Target, the RBD domain of mouse Regulator of G-protein signaling 14: TFQLELVGLERVVRISAKPTKRLQEALQPILAKHGLSLDQVVLHRPGEKQPMDLENPVSSVASQTLVLDTP

Starting design, a 92-residue minibinder: GLNIEFEPNMRGQTVYFVDADPSEIAEFLREMVRRGYRNEVVAGPYSSRREAERAAREIRRLARRRYGVGIDAEIWRDPNDPNTYYVEIHLQ

Computed backbone of the complex, before any changes:
């Protein structure tokens, strides 16, 4: 489970996905609900500029807060 | 079981996206109600509308029978993937 801040929407979501799922798969329902696609967003840790590797598993970010930005 | 923490400072704003079996989702809904939360829950993904409908019926049945929790469920398709569906759940 991890928490996701949606910049520009002023919303927070909490995602419980299988620990072996990749981050790109875990993001799919959030993107679908907001009419976005993966090429329209950047995922990063709070205060960091470098995008995260979306092939990382959900388990690697357990209990963390991440930021989903639409540049 | 699902191990999802409810954050006091985000009450009412957080949408919970949960990829789990219907019984785990029903149990999560019970816990949400027990703690006084009424947040929206989105279950999925499902690989067809039929699977999403089956999941929605089972979640509703289990939540009602086991825990006395009533829900409304809506099914929608991922606009970016025509083979993927989600169940949007609201407490009654």
């Amino acid at each position: 489970t991890f928490q996701l801040e949606l910049v520009g929407l002023e919303r927070v979501v909490r995602i419980s996905a299988k620990p072996t799922k990749r981050l790109q798969e875990a993001l799919q329902p959030i993107l679908a609900k907001h009419g976005l696609s993966l090429d329209q967003v950047v995922l990063h840790r709070p205060g960091e500029k470098q995008p995260m590797d979306l092939e990382n598993p959900v388990s690697s970010v357990a209990s963390q807060t991440l930021v989903l930005d639409t540049p | 079981g699902l191990n999802i923490e409810f954050e006091p400072n985000m009450r009412g704003q957080t949408v919970y996206f949960v990829d789990a079996d219907p019984s785990e989702i029903a149990e999560f809904l019970r816990e949400m109600v027990r703690r006084g939360y009424r947040n929206e829950v989105v279950a999925g993904p499902y690989s067809s509308r039929r699977e999403a409908e089956r999941a929605a019926r089972e979640i509703r049945r289990l939540a009602r029978r086991r825990y006395g929790v009533g829900i409304d469920a809506e099914i929608w398709r991922d606009p970016n993937d025509p083979n993927t569906y989600y169940v949007e759940i609201h407490l009654q």

The site combines a target strand, V12 to S16, with a helix bearing P29, A32 and K33. The binder pairs with the strand through backbone hydrogen bonds, rests F17 between strand and helix, and forms salt bridges with target R14, K21 and K33. All structures and outcomes here are computed predictions, not laboratory measurements.

The first mutant, binder D78A/N80G, has lower predicted affinity than the starting design, which remains the running best. D78 lay against target A32, and N80 hydrogen-bonded to the backbone of target L36. Trimming both may loosen this loop's hold, but the mutant cannot be placed reliably.

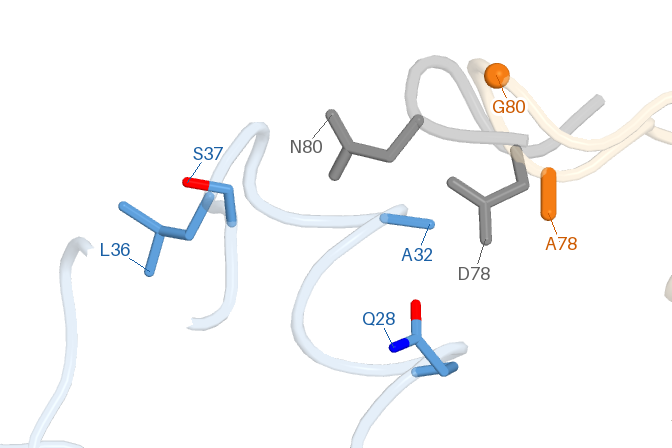
Binder D78A/N80G near target A32, L36 and S37, with old side chains gray, new ones orange and target residues blue. These views use one predicted model apiece and draw its polar contacts as dashes; only those that persist from model to model count as bonds in the text.

Q13E/D21E/W76F slightly improves predicted binding and becomes the running best. F76 covers target A32 and K33 as tryptophan did, so the smaller ring seems sufficient. Binder position 13 still only grazes target R11 and V12, and position 21 has no stable contact, leaving the gain without a clear cause.

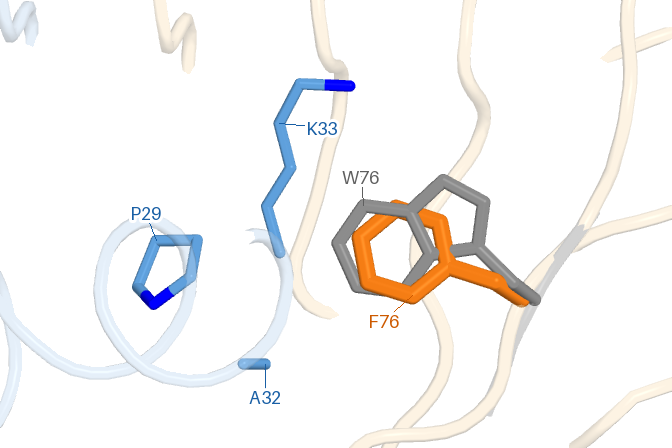
Binder W76F beside target P29, A32 and K33.

V15N/F17Y/P45D is predicted to weaken binding greatly and is dropped. V15 paired with the backbone of target R14, F17 nestled among target V13, I15, P29, I30 and K33, and P45 brushed target K21. No dependable arrangement emerges. A hydroxyl in that greasy patch could be costly, as could asparagine's poorer fit to a strand.

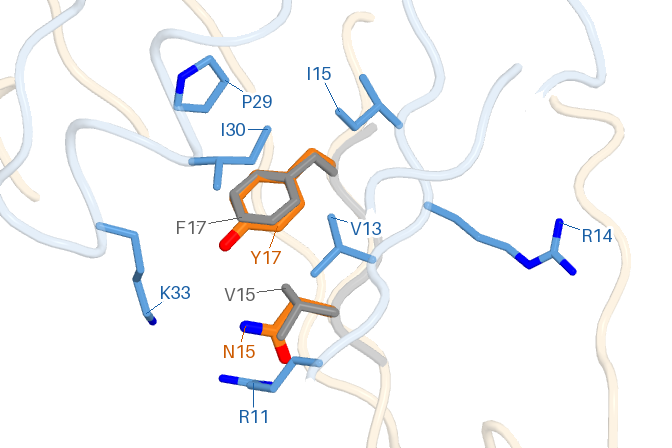
Binder F17Y and V15N with target V13, R14, I15, P29, I30 and K33.

With I4T/F17M, predicted affinity is much higher, and both edits carry forward. T4 gives up isoleucine's contacts with target R14 and S16, and M17 merely skims target S16. The binder shifts: its T14 replaces V15 as the backbone partner of target R14, while its E13 gains a salt bridge to that arginine and a hydrogen bond to target Q3. The strand appears to slip by one residue, which may matter more than either new side chain's own contacts.

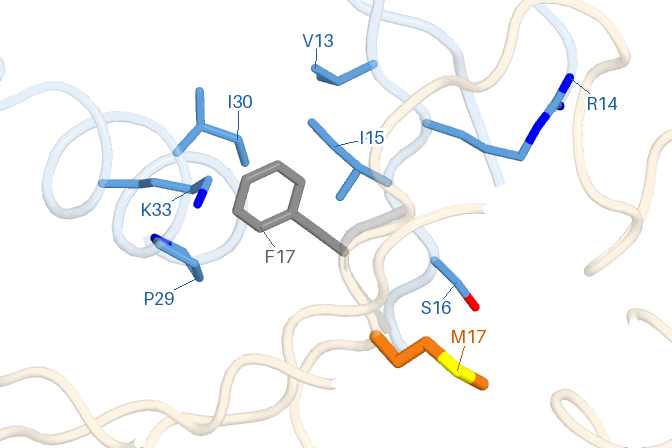
Binder F17M with target V13 to S16, P29, I30 and K33.

The predicted effect of N3D/T4I is strongly negative, so the running best stands. D3 hardly reaches target T1, while the restored isoleucine settles back on target S16. The binder moves again, losing the bonds its E13 and T14 had just gained. Isoleucine may favor the earlier alignment, although N3D could also contribute.

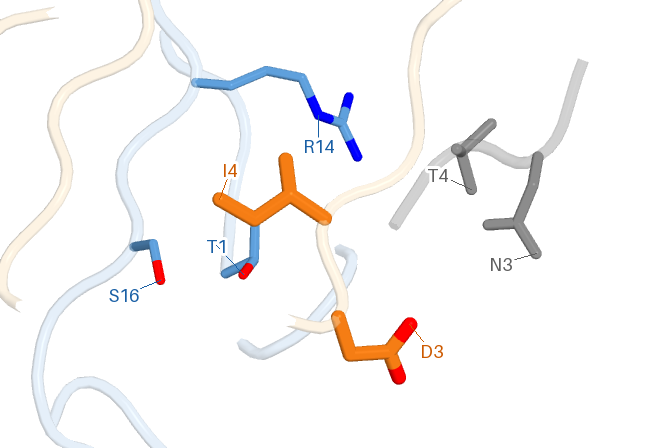
Binder T4I and N3D near target T1, R14 and S16, with the old binder superimposed on the new pose.

E13S/V18D greatly reduces predicted binding and is set aside. S13 hydrogen-bonds to the backbone of target V12 but lacks glutamate's links to target Q3 and R14. D18 keeps valine's contacts and adds a salt bridge to target K21. The new bonds may not repay the lost ones, or aspartate may be costly to shield from water here.

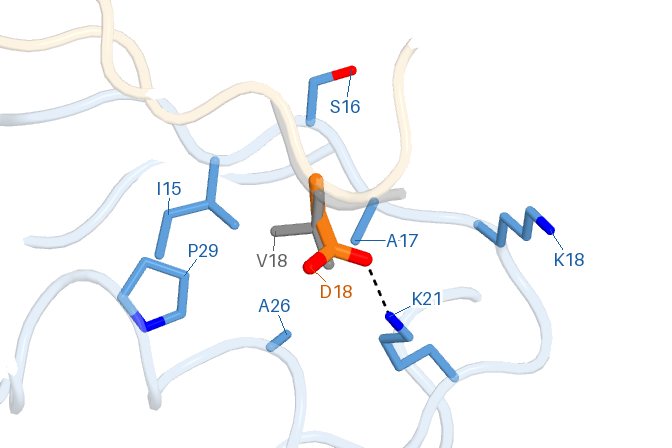
Binder V18D among target S16, A17, K21, A26 and P29.

T14P/Y37F is predicted to be highly deleterious and is not kept. Binder Y37 had no lasting contact, whereas T14 paired with the backbone of target R14. Proline has no amide hydrogen and restricts the backbone, so it plausibly disrupts the pairing, though the mutant's placement is uncertain.

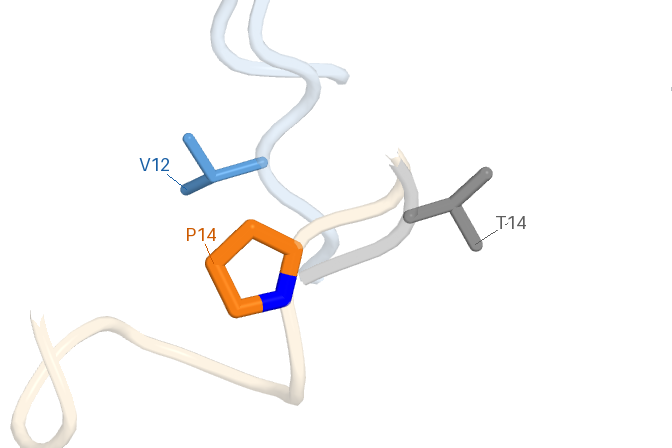
Binder T14P near target V12, with the old binder overlaid on the new pose.

For V18H/F76D/D78M, predicted affinity is far lower, and the edits are discarded. V18 touched target A17 and K21, F76 covered target A32 and K33, and D78 also met A32. With no trustworthy complex to inspect, crowding at binder position 18 and a charge replacing the ring at 76 are only possible explanations.

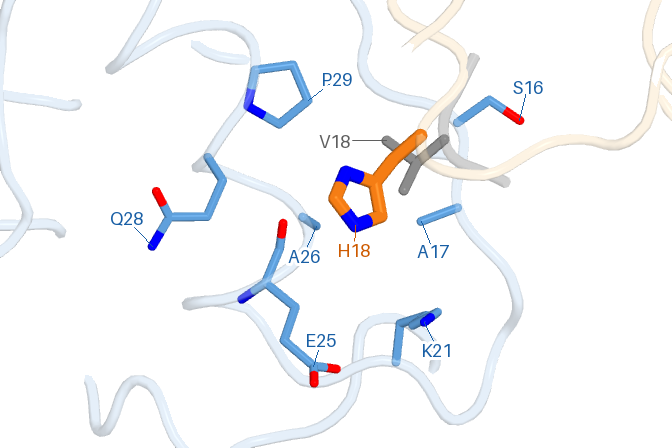
Binder V18H with target S16, A17, K21, A26 and P29.

T14P/Y85W is predicted to weaken binding sharply, leaving the running best in place. Binder Y85 made no consistent contact, and the mutant again finds no well-defined position. Two similar results with different companion edits cast suspicion on the proline, where the binder's backbone must meet target R14.

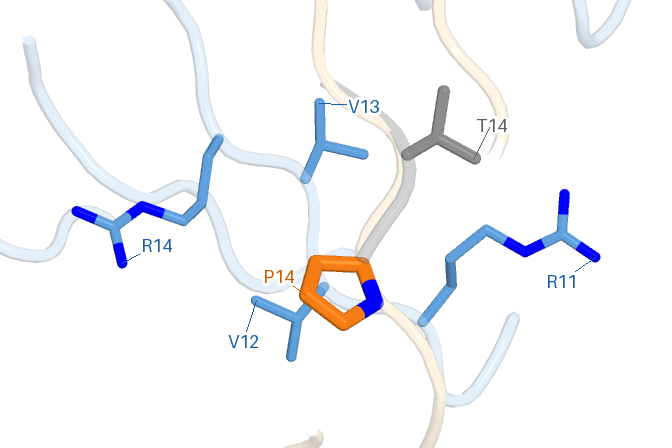
Binder T14P alongside target R11, V12, V13 and R14.

E5S/Y86I is predicted to be beneficial and becomes the running best. Y86 lay on target P29 and A32, whereas I86 lies on P29 and K33; S5 scarcely meets target R14. Binder V18 gains packing against target A26 and P29, while binder F76 and P79 leave A32 and N80 loses its bond to target L36. The smaller isoleucine may let the helix seat differently, but its share of the gain is not isolated.

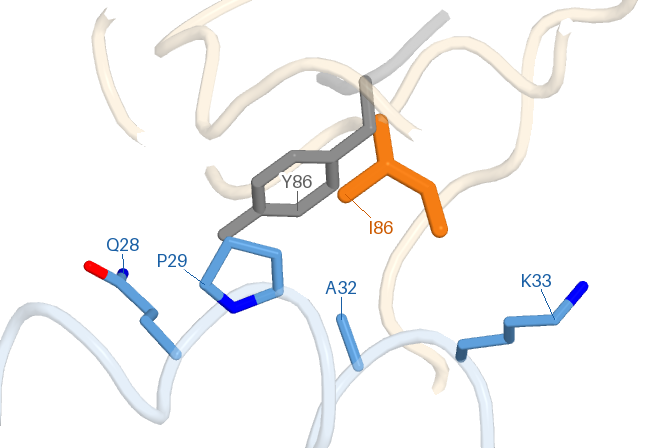
Binder Y86I facing target Q28, P29, A32 and K33.

M10D/D19W has a large negative predicted effect and is dropped. M10 leaned on target R14, and D19 formed a salt bridge with target K21. Losing either the packing or the charge pair could matter, but the modelled complex is too uncertain to reveal new contacts.

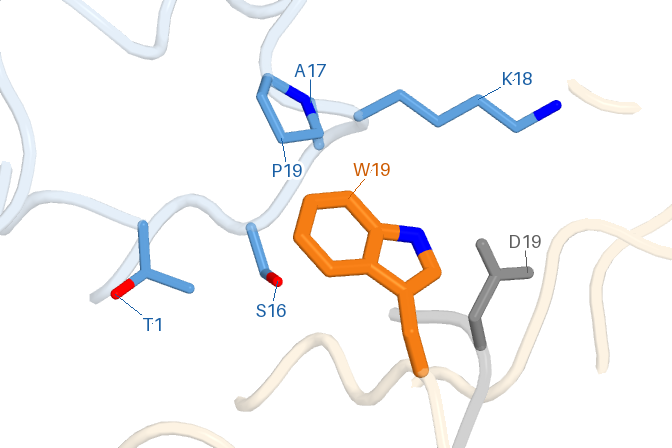
Binder D19W near target S16, A17 and K18, with the old binder superimposed on the new pose.

Predicted affinity is slightly higher with V18Q/P79L, and both edits are kept. Q18 preserves valine's backbone pairing with target S16 and its packing, while adding hydrogen bonds to target K21 and the backbone of target A26. L79 loses proline's contact with target G35, and binder D19 and N80 gain bonds to the backbones of target K18 and L36. Glutamine's reach and polar tip plausibly help, though the loop edit may too.

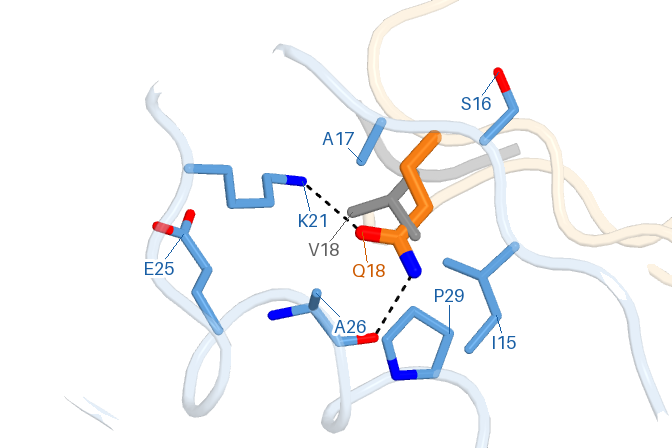
Binder V18Q among target S16, A17, K21, A26 and P29.

D19W/N80W reduces predicted binding and is not adopted. W19 spreads over target A17, K18, K21 and E25 but gives up the salt bridge to K21 and the bond to K18; binder Q18 also loses its bond to that same K21. W80 bonds to the backbone of target G35 instead of L36. Broader packing seems a poor substitute for these polar links.

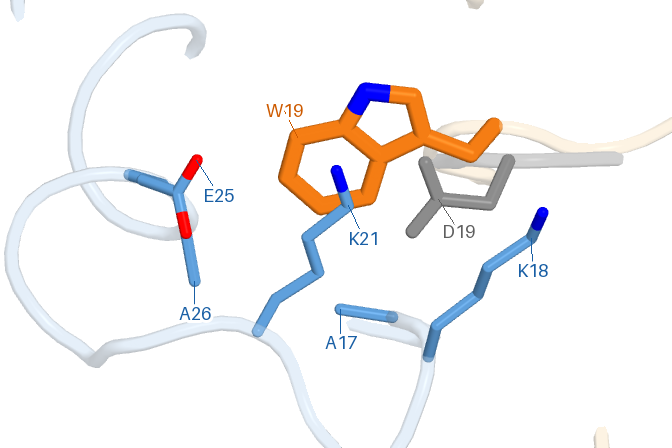
Binder D19W with target A17, K18, K21 and E25.

E40D/P45H is predicted to be strongly deleterious, so the running best holds. D40 keeps the charge but is one methylene shorter, and the salt bridge to target K33 disappears. H45 retains proline's contact with target P29 and adds target E25 and Q28, while binder Y16 loses contact with K33. A weaker grip on that lysine may outweigh the additions.

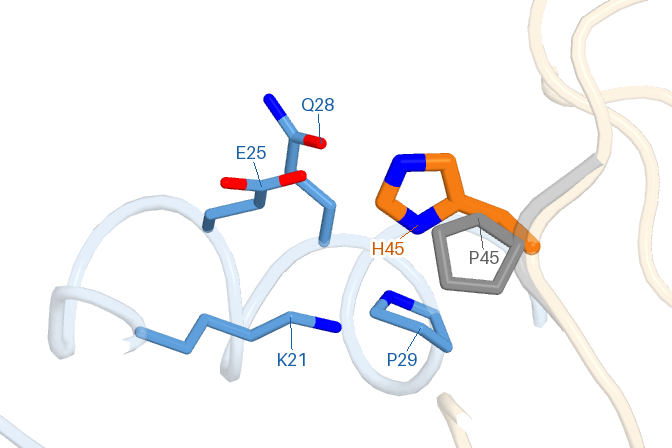
Binder P45H beside target E25, Q28 and P29.

With E7D/Q18V/I86Y, predicted binding is greatly reduced, and the mutant is set aside. D7 gains a salt bridge to target R14, but V18 cannot make glutamine's hydrogen bonds to target K21 and A26, and Y86 trades target K33 for Q28 and A32. Binder D19 also loses hold of target K18. The result fits a preference for Q18 and I86, without separating them from E7D.

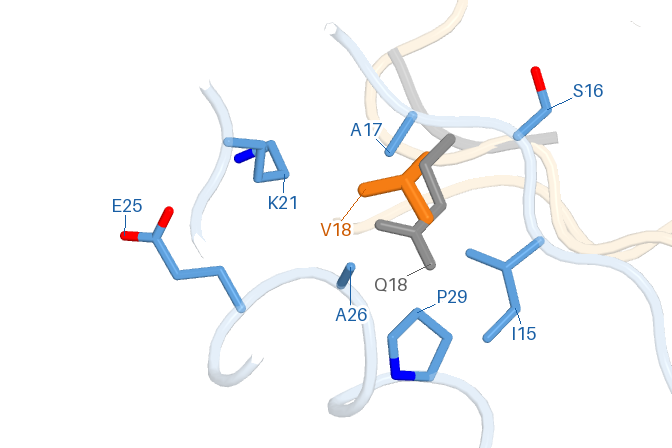
Binder Q18V with target S16, A17, K21, A26 and P29.

The best design overall carries I4T/E5S/Q13E/F17M/V18Q/D21E/W76F/P79L/Y86I. Its interface is modelled with confidence, and its predicted affinity is much higher than the starting design's.

Final sequence: GLNTSFEPNMRGETVYMQDAEPSEIAEFLREMVRRGYRNEVVAGPYSSRREAERAAREIRRLARRRYGVGIDAEIFRDLNDPNTYIVEIHLQ

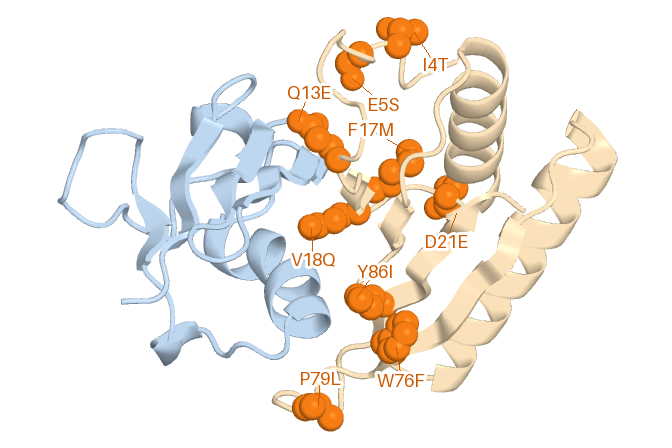
The whole final complex, with the target pale blue, the binder pale orange and side chains that differ from the start as orange spheres.

Against this target, the predictions favor backbone pairing with target R14 and S16, supplied by binder positions 14, 16 and 18. A large aromatic side chain suits the patch formed by target V13, I15, P29, I30 and K33, where binder Y16 now makes the contacts that F17 first made, so tyrosine can fit in this alignment. Beside it, compact nonpolar residues at binder positions 42, 45 and 86 cover target P29 and K33.

Around that core, the predictions favor polar side chains with enough reach: binder E13 for target Q3 and R14, binder Q18 and D19 for target K21, binder E40 and E88 for target K33, and binder N80 for the backbone of target L36. Because the edits came in groups, the cautions are inferences: avoid proline at binder position 14, shorter side chains at 13 and 40, tryptophan at 19 and a return to isoleucine at 4, and be wary of gaining contacts at the expense of established polar bonds.